The binder covered a helical face of an LprI family lysozyme inhibitor from Collimonas sp. On this surface, leucines and aromatic rings lay among polar amides and charged groups, several of them arginines.

Target sequence: MFKVGVAVVIAVLFFHANSFADDGKSFTKQFYICEKKADAVTPEILDCVSQEFTKQDVRLNKAYRDLLSKLPQEKAEELRKVQRAWLGYVQAKCSFLYDGHELSGQEDRVAANYCSIQERAERATDLELLSNRF

The starting design was a helical minibinder of 86 residues: MTKEELKKEGRKLVKEMIKILNKASKEIGFLIRDLKYVFEIALDGGDSEFFESYANSAAKFIKDEKDKEKYKKLMEEVKEILKKLS

Computed backbone of the complex, before any changes:
């Protein structure tokens, strides 16, 4: 999983300057620099994820508010329900990855945190694309 | 209290809940930041059940019983605010 994620990051960085939007699965440049500097030290990796989470959360919030502002009242209520369902799904999924069973609890804890920033980046992209349709 | 005063009080209470979670574990950062987002979404519809469900799932990670009790009391106060906003 993490090796695959690193390979995807490298491919995204090669994607060219003419692609200004990440594919919704990429994190900020600052995150990858932070992660490299952490050199697999778990507390430092968790700090990198926390910083990236803040950025992706701001992005997601903005995308959500922008889309809400474009929708008539009835559709806005539907979007709120969709977003609540989505957040419930993410919480359950990422908590499942955190299960922390006896095998490798440390990797499970990191995986849950990666899950949270990945899901947010993808959701922000979805909402941004929807916002362009209205 | 006005709607804006209720929202401000709710945000203050959520901030206190987050302090307890930060003390409990750095590894649950994914839940900690989500709690703010969940509260802001719940404010749009006054959805106290959505907030409570999420906040309860985070309570599992609080090992100190006094901290868990304080967290749950704060959660009930936020829930009551959300009901008033519905």
């Amino acid at each position: 999983m993490f090796k695959v994620g690193v390979a995807v990051v490298i491919a995204v960085l090669f994607f060219h300057a003419n692609s200004f939007a990440d594919d919704g699965k990429s994190f900020t440049k600052q995150f990858y620099i932070c992660e490299k500097k952490a050199d697999a030290v778990t507390p430092e990796i968790l700090d990198c994820v926390s910083q990236e989470f803040t950025k992706q959360d701001v992005r997601l919030n903005k995308a959500y508010r922008d889309l809400l502002s474009k929708l008539p009242q009835e559709k806005a209520e539907e979007l709120r329900k969709v977003q609540r369902a989505w957040l419930g799904y993410v919480q359950a999924k990422c908590s499942f990855l955190y299960d922390g069973h006896e095998l490798s609890g440390q990797e499970d804890r990191v995986a849950a945190n990666y899950c949270s920033i990945q899901e947010r980046a993808e959701r922000a992209t979805d909402l941004e694309l929807l916002s362009n349709r209205f | 209290m006005t709607k804006e005063e209720l929202k401000k009080e709710g945000r203050k209470l959520v901030k206190e809940m987050i302090k307890i979670l930060n003390k409990a574990s750095k590894e649950i950062g994914f839940l900690i930041r989500d709690l703010k987002y969940v509260f802001e979404i719940a404010l749009d519809g006054g959805d106290s059940e959505f907030f409570e469900s999420y906040a309860n799932s985070a309570a599992k990670f609080i090992k100190d019983e006094k901290d868990k009790e304080k967290y749950k009391k704060l959660m009930e106060e936020v829930k009551e605010i959300l009901k008033k906003l519905s």

All structures and outcomes here came from computational prediction of the interface, and none was measured in an experiment. Each design was built from, and compared with, the best one so far, called the reference. Substitutions always refer to the binder. The first reference was the starting design, which could not be placed on the target with confidence.

## Design 1: L31Q+D44W

With L31Q+D44W, the modelled interface deteriorated. A leucine in helix 2 became a polar amide, and an aspartate in the loop after that helix became a large aromatic residue. Neither the reference nor the variant had a reliable pose, so no contact could explain the result.

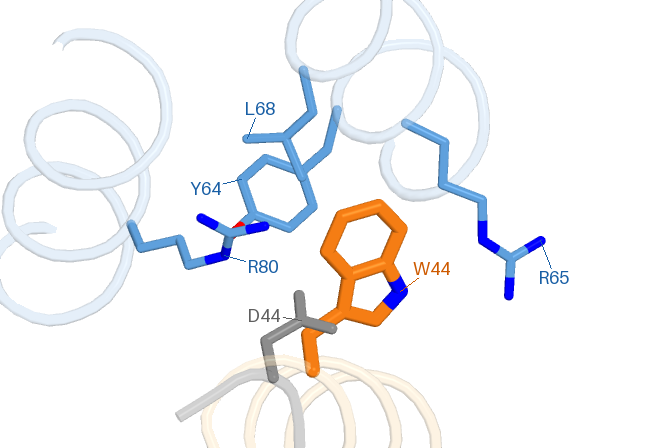
D44W near target Y64, R65, L68 and R80, with the old side chain in gray, the new one in orange and target residues in blue. In every panel, a dashed line is a polar contact in that particular model; the discussion ignores those that don't recur across predictions.

## Design 2: F50L

F50L underperformed the starting design in silico. This helix 3 position stayed hydrophobic but exchanged a flat ring for a smaller, branched side chain. The binder's placement remained uncertain.

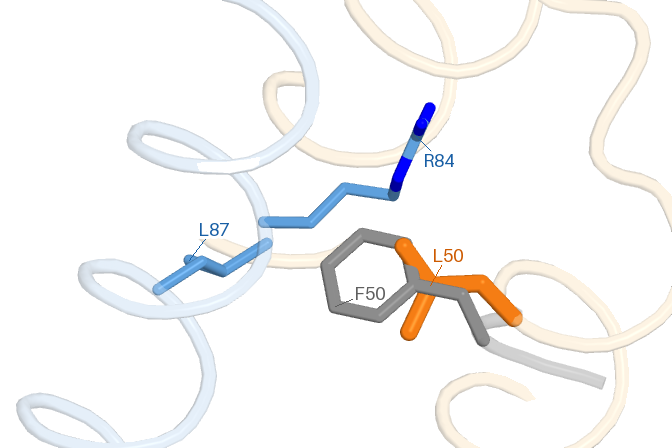
F50L beside target R84 and L87.

## Design 3: F30V

F30V gave a predicted loss. Valine offers less nonpolar surface than phenylalanine and is less favorable in a helix. Either property might have mattered near the start of helix 2, but there was no dependable pose to check.

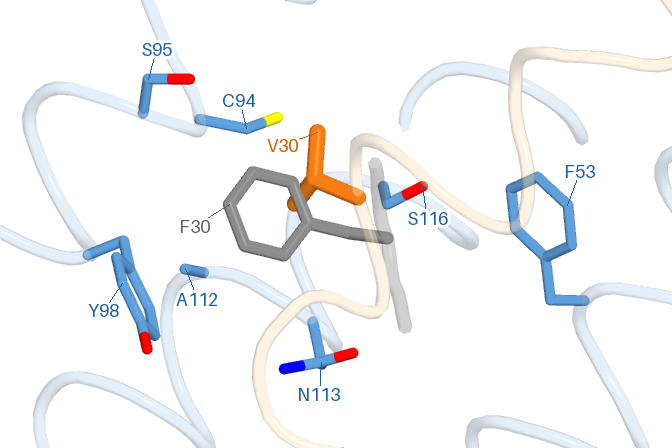
F30V with target F53, C94, S95, Y98, A112 and N113.

## Design 4: F30V+D44Y

F30V+D44Y also fell short of the reference. Adding a tyrosine at loop position 44 did not rescue the valine substitution, and the arrangement of the complex was still unresolved.

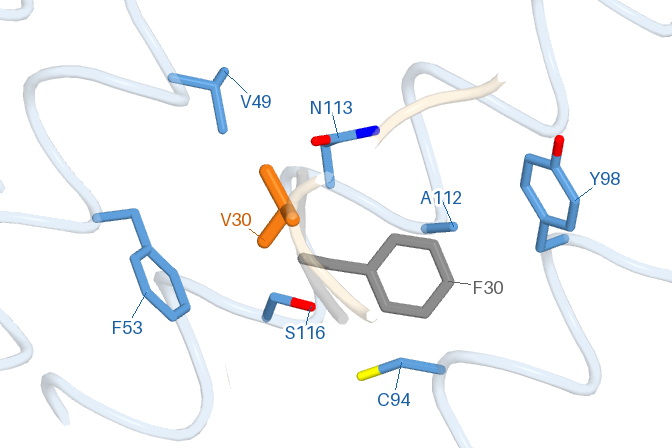
F30V among target V49, F53, C94, Y98 and N113.

## Design 5: D34E

The modelled interface deteriorated with D34E. Glutamate kept the negative charge at this helix 2 position and moved it one methylene farther from the backbone. Without a trustworthy pose, the cost of so conservative a change went unexplained.

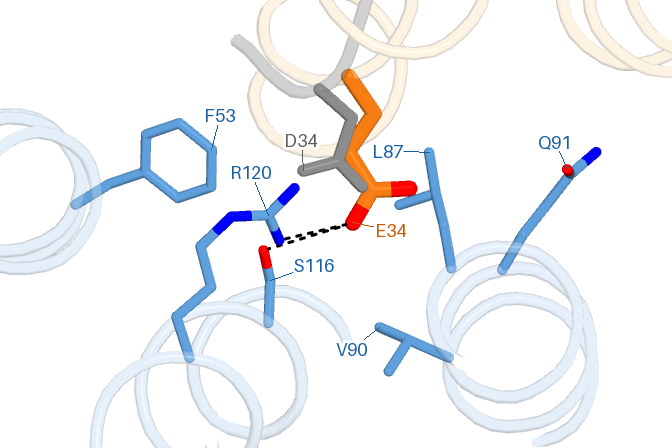
D34E near target L87, V90, Q91 and R120.

## Design 6: I41S

I41S brought a predicted loss. A small hydroxyl side chain replaced a hydrophobic one late in helix 2. This may have removed useful packing surface, although neither version docked convincingly.

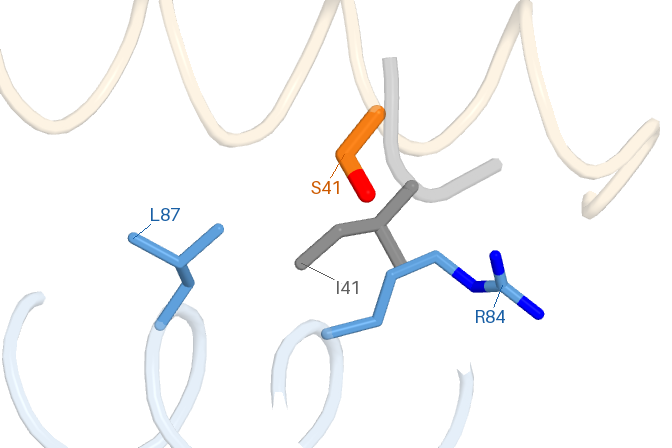
I41S with target R84 and L87, the old binder laid onto the new pose.

## Design 7: E27I+S57R

E27I+S57R underperformed in silico. The pair removed an acid from the loop before helix 2 and added a base to helix 3, shifting the binder's charge in the positive direction. No clear binding mode emerged.

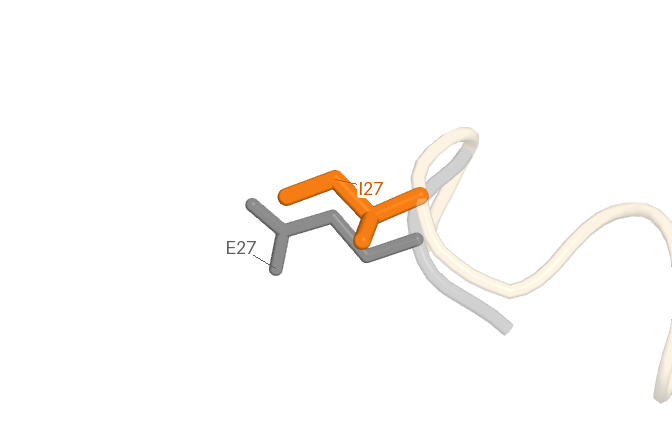
E27I, with the old binder laid onto the new pose and no target residue near enough to draw.

## Design 8: I28N+G29H

A predicted loss followed I28N+G29H. Where the loop entered helix 2, a hydrophobic residue became polar and a glycine gained a bulky ring. Glycine permits backbone angles that other residues disfavor, so local strain was possible, but the pose was too uncertain to say.

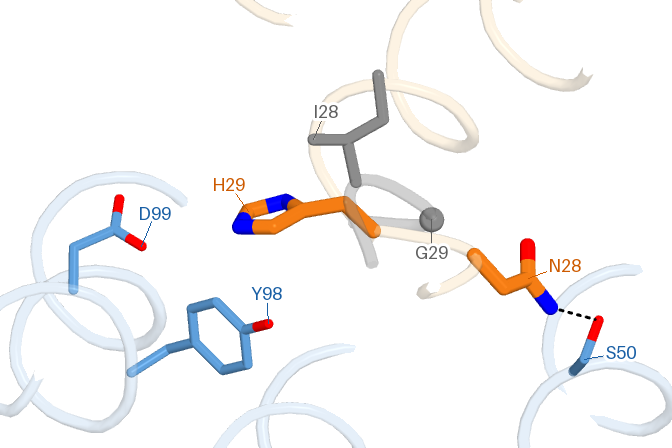
I28N+G29H near target S50, Y98 and D99, the old binder superposed on the new pose.

## Design 9: D47W

D47W made the modelled interface worse. Tryptophan replaced a small acid in the loop between helices 2 and 3, and the added aromatic surface did not settle the binder on the target.

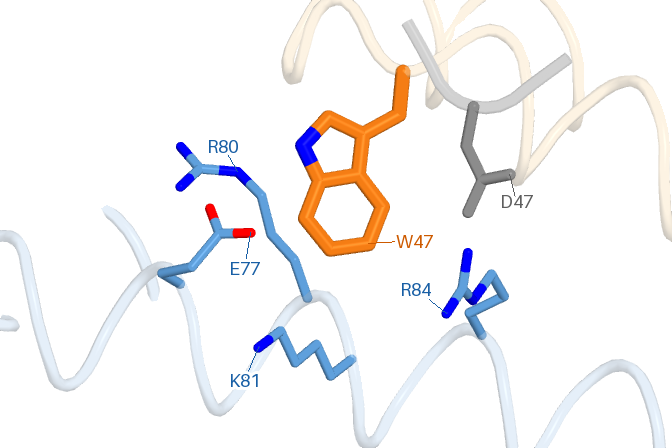
D47W with target E77, R80, K81 and R84.

## Design 10: E27R+F61E

E27R+F61E was a predicted loss. It reversed the charge at loop position 27 and put an acid in place of an aromatic ring in helix 3. The placement stayed ambiguous, and the effects of the substitutions could not be separated.

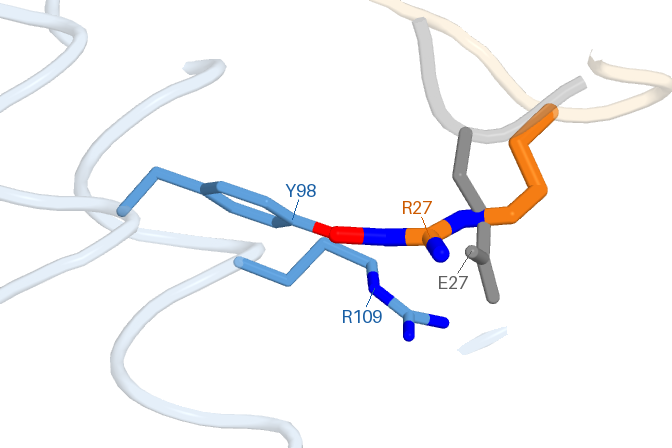
E27R near target Y98 and R109, the old binder laid onto the new pose.

## Design 11: D44N

D44N underperformed the starting design, which remained the reference. Asparagine preserved the approximate shape of the loop aspartate while removing its charge. That hinted at some value in the acid, though no reliable contacts were available to support the idea.

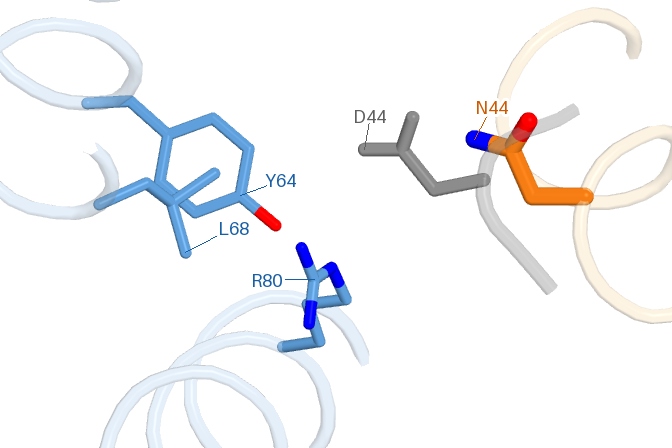
D44N beside target Y64, L68 and R80.

## Design 12: E27Y+V38A

E27Y+V38A produced a large predicted gain and became the reference. The binder now took up a well-defined position. In the loop before helix 2, its Y27 lay against target L46, Y98, Q106 and R109, hydrogen-bonded to Q106, and made a backbone hydrogen bond with target N113. Binder A38, in helix 2, only grazed target L87.

Tyrosine plausibly suited this mixed patch because its ring can cover nonpolar surface while its hydroxyl can pair with polar groups. The smaller alanine might also have let helix 2 approach more closely. Since the substitutions arrived together, neither could take sole credit.

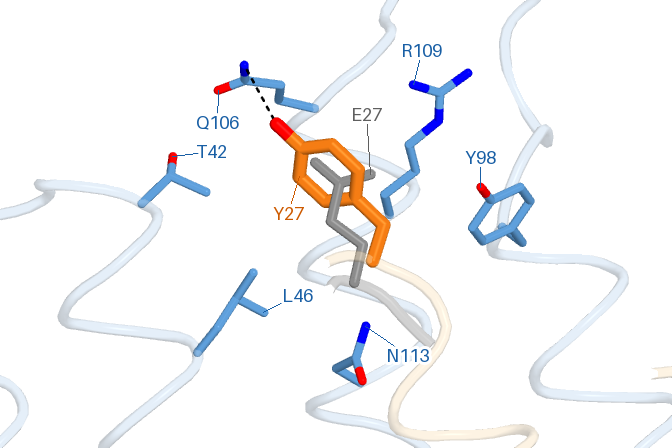
E27Y among target T42, L46, Y98, Q106, R109 and N113.

## Design 13: D34W+F61W

With D34W+F61W, the modelled interface deteriorated sharply. In the reference, binder D34 formed a salt bridge with target R120, hydrogen-bonded to target Q91 and rested against L87 and Q91. Binder F61 contacted target Y98. The variant could no longer be placed reliably.

Tryptophan at position 34 could not supply the salt bridge and probably needed more room than the site offered. The larger ring at position 61 may have added to the damage.

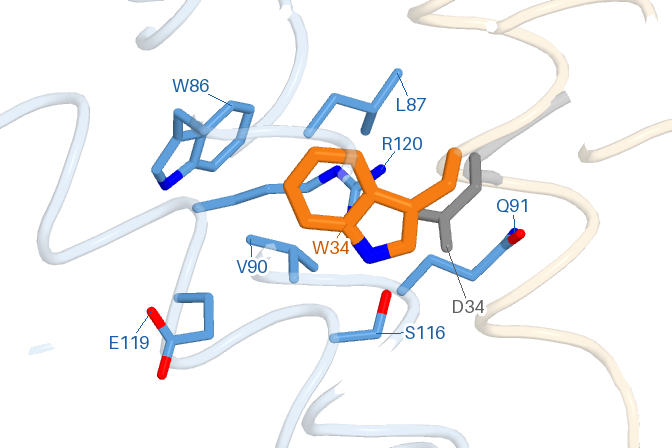
D34W near target W86, L87, Q91 and R120, the variant laid onto the earlier design's pose.

## Design 14: F30Y+F50Y

F30Y+F50Y caused a large predicted loss. Binder F30 had nestled against target C94, S95, Y98, A112 and N113, with a backbone hydrogen bond to N113, while binder F50 had leaned on target R84 and L87. With tyrosines at both positions, the defined pose disappeared.

Each substitution added only a hydroxyl, but burying a hydroxyl without space or a hydrogen-bond partner is costly. The closely surrounded position 30 seemed the likelier place for such a penalty, although this pair did not isolate it.

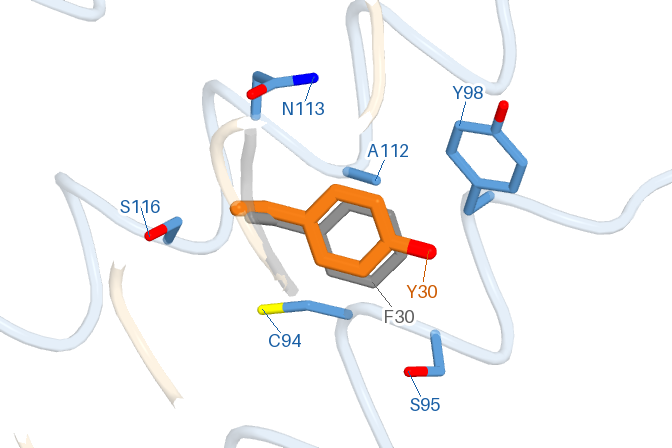
F30Y with target C94, S95, Y98, A112, N113 and S116.

## Design 15: Y37Q

Y37Q outperformed the reference in silico and was carried forward. In helix 2, binder Y37 had contacted target L60, Q83, W86 and L87 and hydrogen-bonded to Q83. Of these partners Q37 kept only L87, while binder I41, a helical turn away, gained packing against that same leucine.

The interface therefore improved even though the substituted residue touched less of the target. One possible reading was that the bulky ring had kept the helix from seating well, and that flexible glutamine let the neighboring isoleucine move in.

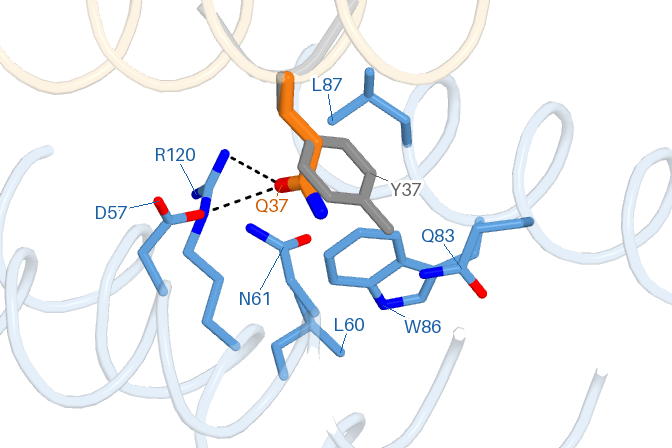
Y37Q near target D57, L60, Q83, W86 and L87.

## Design 16: I41G+F61I

I41G+F61I underperformed the new reference by a wide margin. Binder I41 had rested on target Q83 and L87, and binder F61 on target Y98. After the substitutions, no dependable pose remained.

Glycine removed the side chain at position 41 and may have loosened helix 2, while isoleucine could not reproduce the flat aromatic face of F61. The earlier loss with I41S fitted a need for nonpolar bulk at 41, but either substitution could have contributed here.

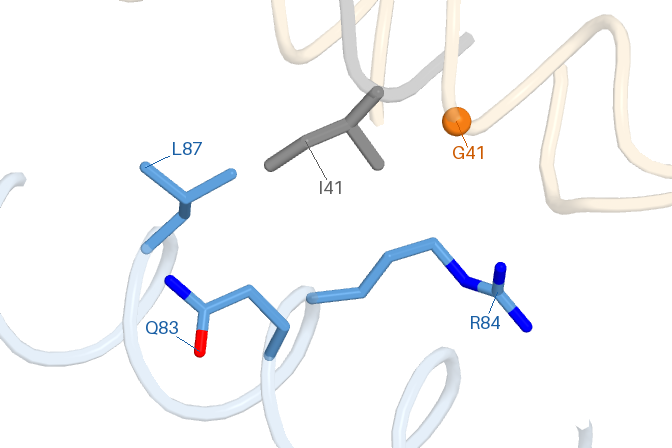
I41G beside target Q83, R84 and L87.

## Design 17: Y27E+I28S

Y27E+I28S led to a large predicted loss. In the reference, binder Y27 lay against target L46 and R109, with a hydrogen bond to Q106 and a backbone hydrogen bond to N113. The restored glutamate held no persistent contact. Binder I28 had packed against target Y98, whereas S28 made a backbone hydrogen bond with target R109.

The binder also shifted. Its F30 lost packing with target S95 and the backbone hydrogen bond to N113, and its L31 left target Q91. Binder Q37 gained contacts with target L60, N61 and Q83, which did not compensate. The result suggested that Y27 and I28, as a pair, helped anchor the start of helix 2.

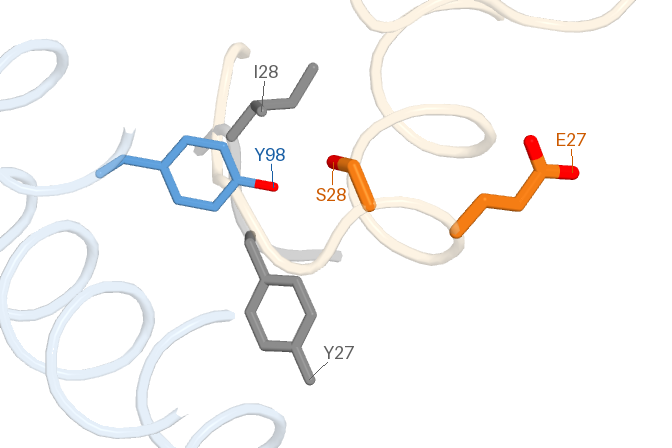
Y27E+I28S near target Y98, the old binder superposed on the new pose.

## Design 18: D34I+A42D

The modelled interface deteriorated greatly with D34I+A42D, both in helix 2. Binder I34 still touched target L87 and Q91 but lacked the aspartate's hydrogen bond to Q91 and salt bridge with R120. Binder A42 had made no lasting contact, and D42 formed a salt bridge with target R84. Elsewhere, packing was lost between binder L31 and target Q91, binder I41 and target L87, and binder D47 and target R84.

A new salt bridge thus did not guarantee a better design. The missing polar contacts at position 34 were a plausible cause, though D42 may also have disturbed the arrangement around target R84.

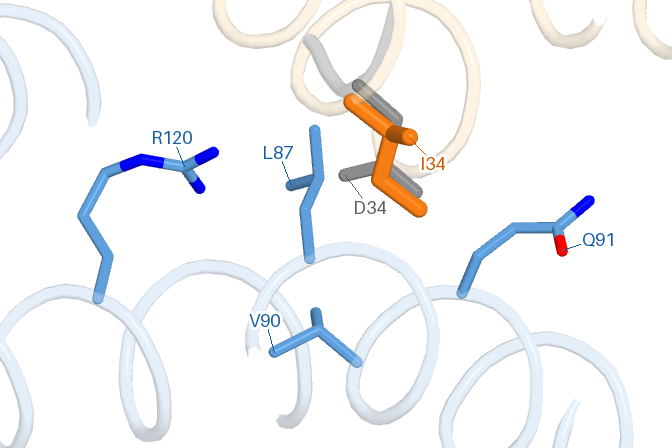
D34I with target L87, V90, Q91 and R120.

## Design 19: R33S+K36W

R33S+K36W improved the modelled interface and became the reference. In helix 2, binder R33 had touched target F53 and hydrogen-bonded to N113 and S116. S33 kept the F53 contact and instead hydrogen-bonded to target D57 and R120, with a backbone hydrogen bond to R120 as well. Binder K36 had formed a salt bridge with target D57, whereas W36 merely brushed D57 and N61.

Nearby, binder G29 gained a backbone hydrogen bond to target N113, and binder Q37 gained packing and a hydrogen bond with target D57. Removing a long, positive side chain near target R120 may have allowed a closer polar network, but the share owed to each substitution was unknown.

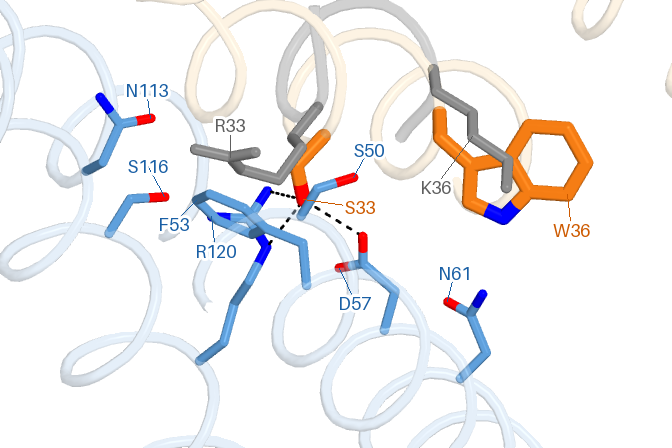
R33S+K36W among target F53, D57, N61, N113, S116 and R120.

## The best design

Design 19 was the best overall, carrying E27Y+V38A, Y37Q and R33S+K36W. It far outperformed the starting design in silico, and its interface was predicted with confidence.

Final sequence: MTKEELKKEGRKLVKEMIKILNKASKYIGFLISDLWQAFEIALDGGDSEFFESYANSAAKFIKDEKDKEKYKKLMEEVKEILKKLS

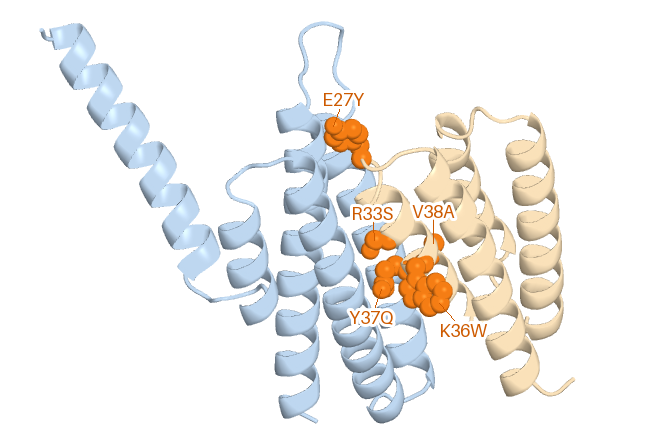
The whole final complex, with the target in pale blue, the binder in pale orange and the side chains that differ from the start as orange spheres.

## What the predictions favored

At one end of the site, the predictions favored aromatic and hydrophobic side chains around target Y98, supplied by binder Y27, I28, F30 and F61. Tyrosine at 27 combined packing with a hydrogen bond to target Q106. Phenylalanine was preferred at 30, where valine lost on its own and tyrosine lost as part of a pair.

Along the middle of helix 2, they favored modestly sized polar residues: binder S33 facing target D57 and R120, binder D34 linking target Q91 and R120, and binder Q37 hydrogen-bonding to target D57 and N61. Every design that replaced D34 did worse, even with glutamate. Binder W36 and A38 arrived in successful pairs but made little contact, so their own value remained open.

Around target L87, the predictions favored nonpolar bulk from binder I41 and F50. Acids met the neighboring arginines, with binder D47 paired to target R84 and binder E40 to target R65, although position 40 was never varied.

The changes to avoid, judging by these predictions and often by paired substitutions, were making positions 27 and 28 acidic or small and polar, replacing the phenylalanines at 30, 50 and 61, shrinking I41, and giving up the aspartates at 34, 44 and 47.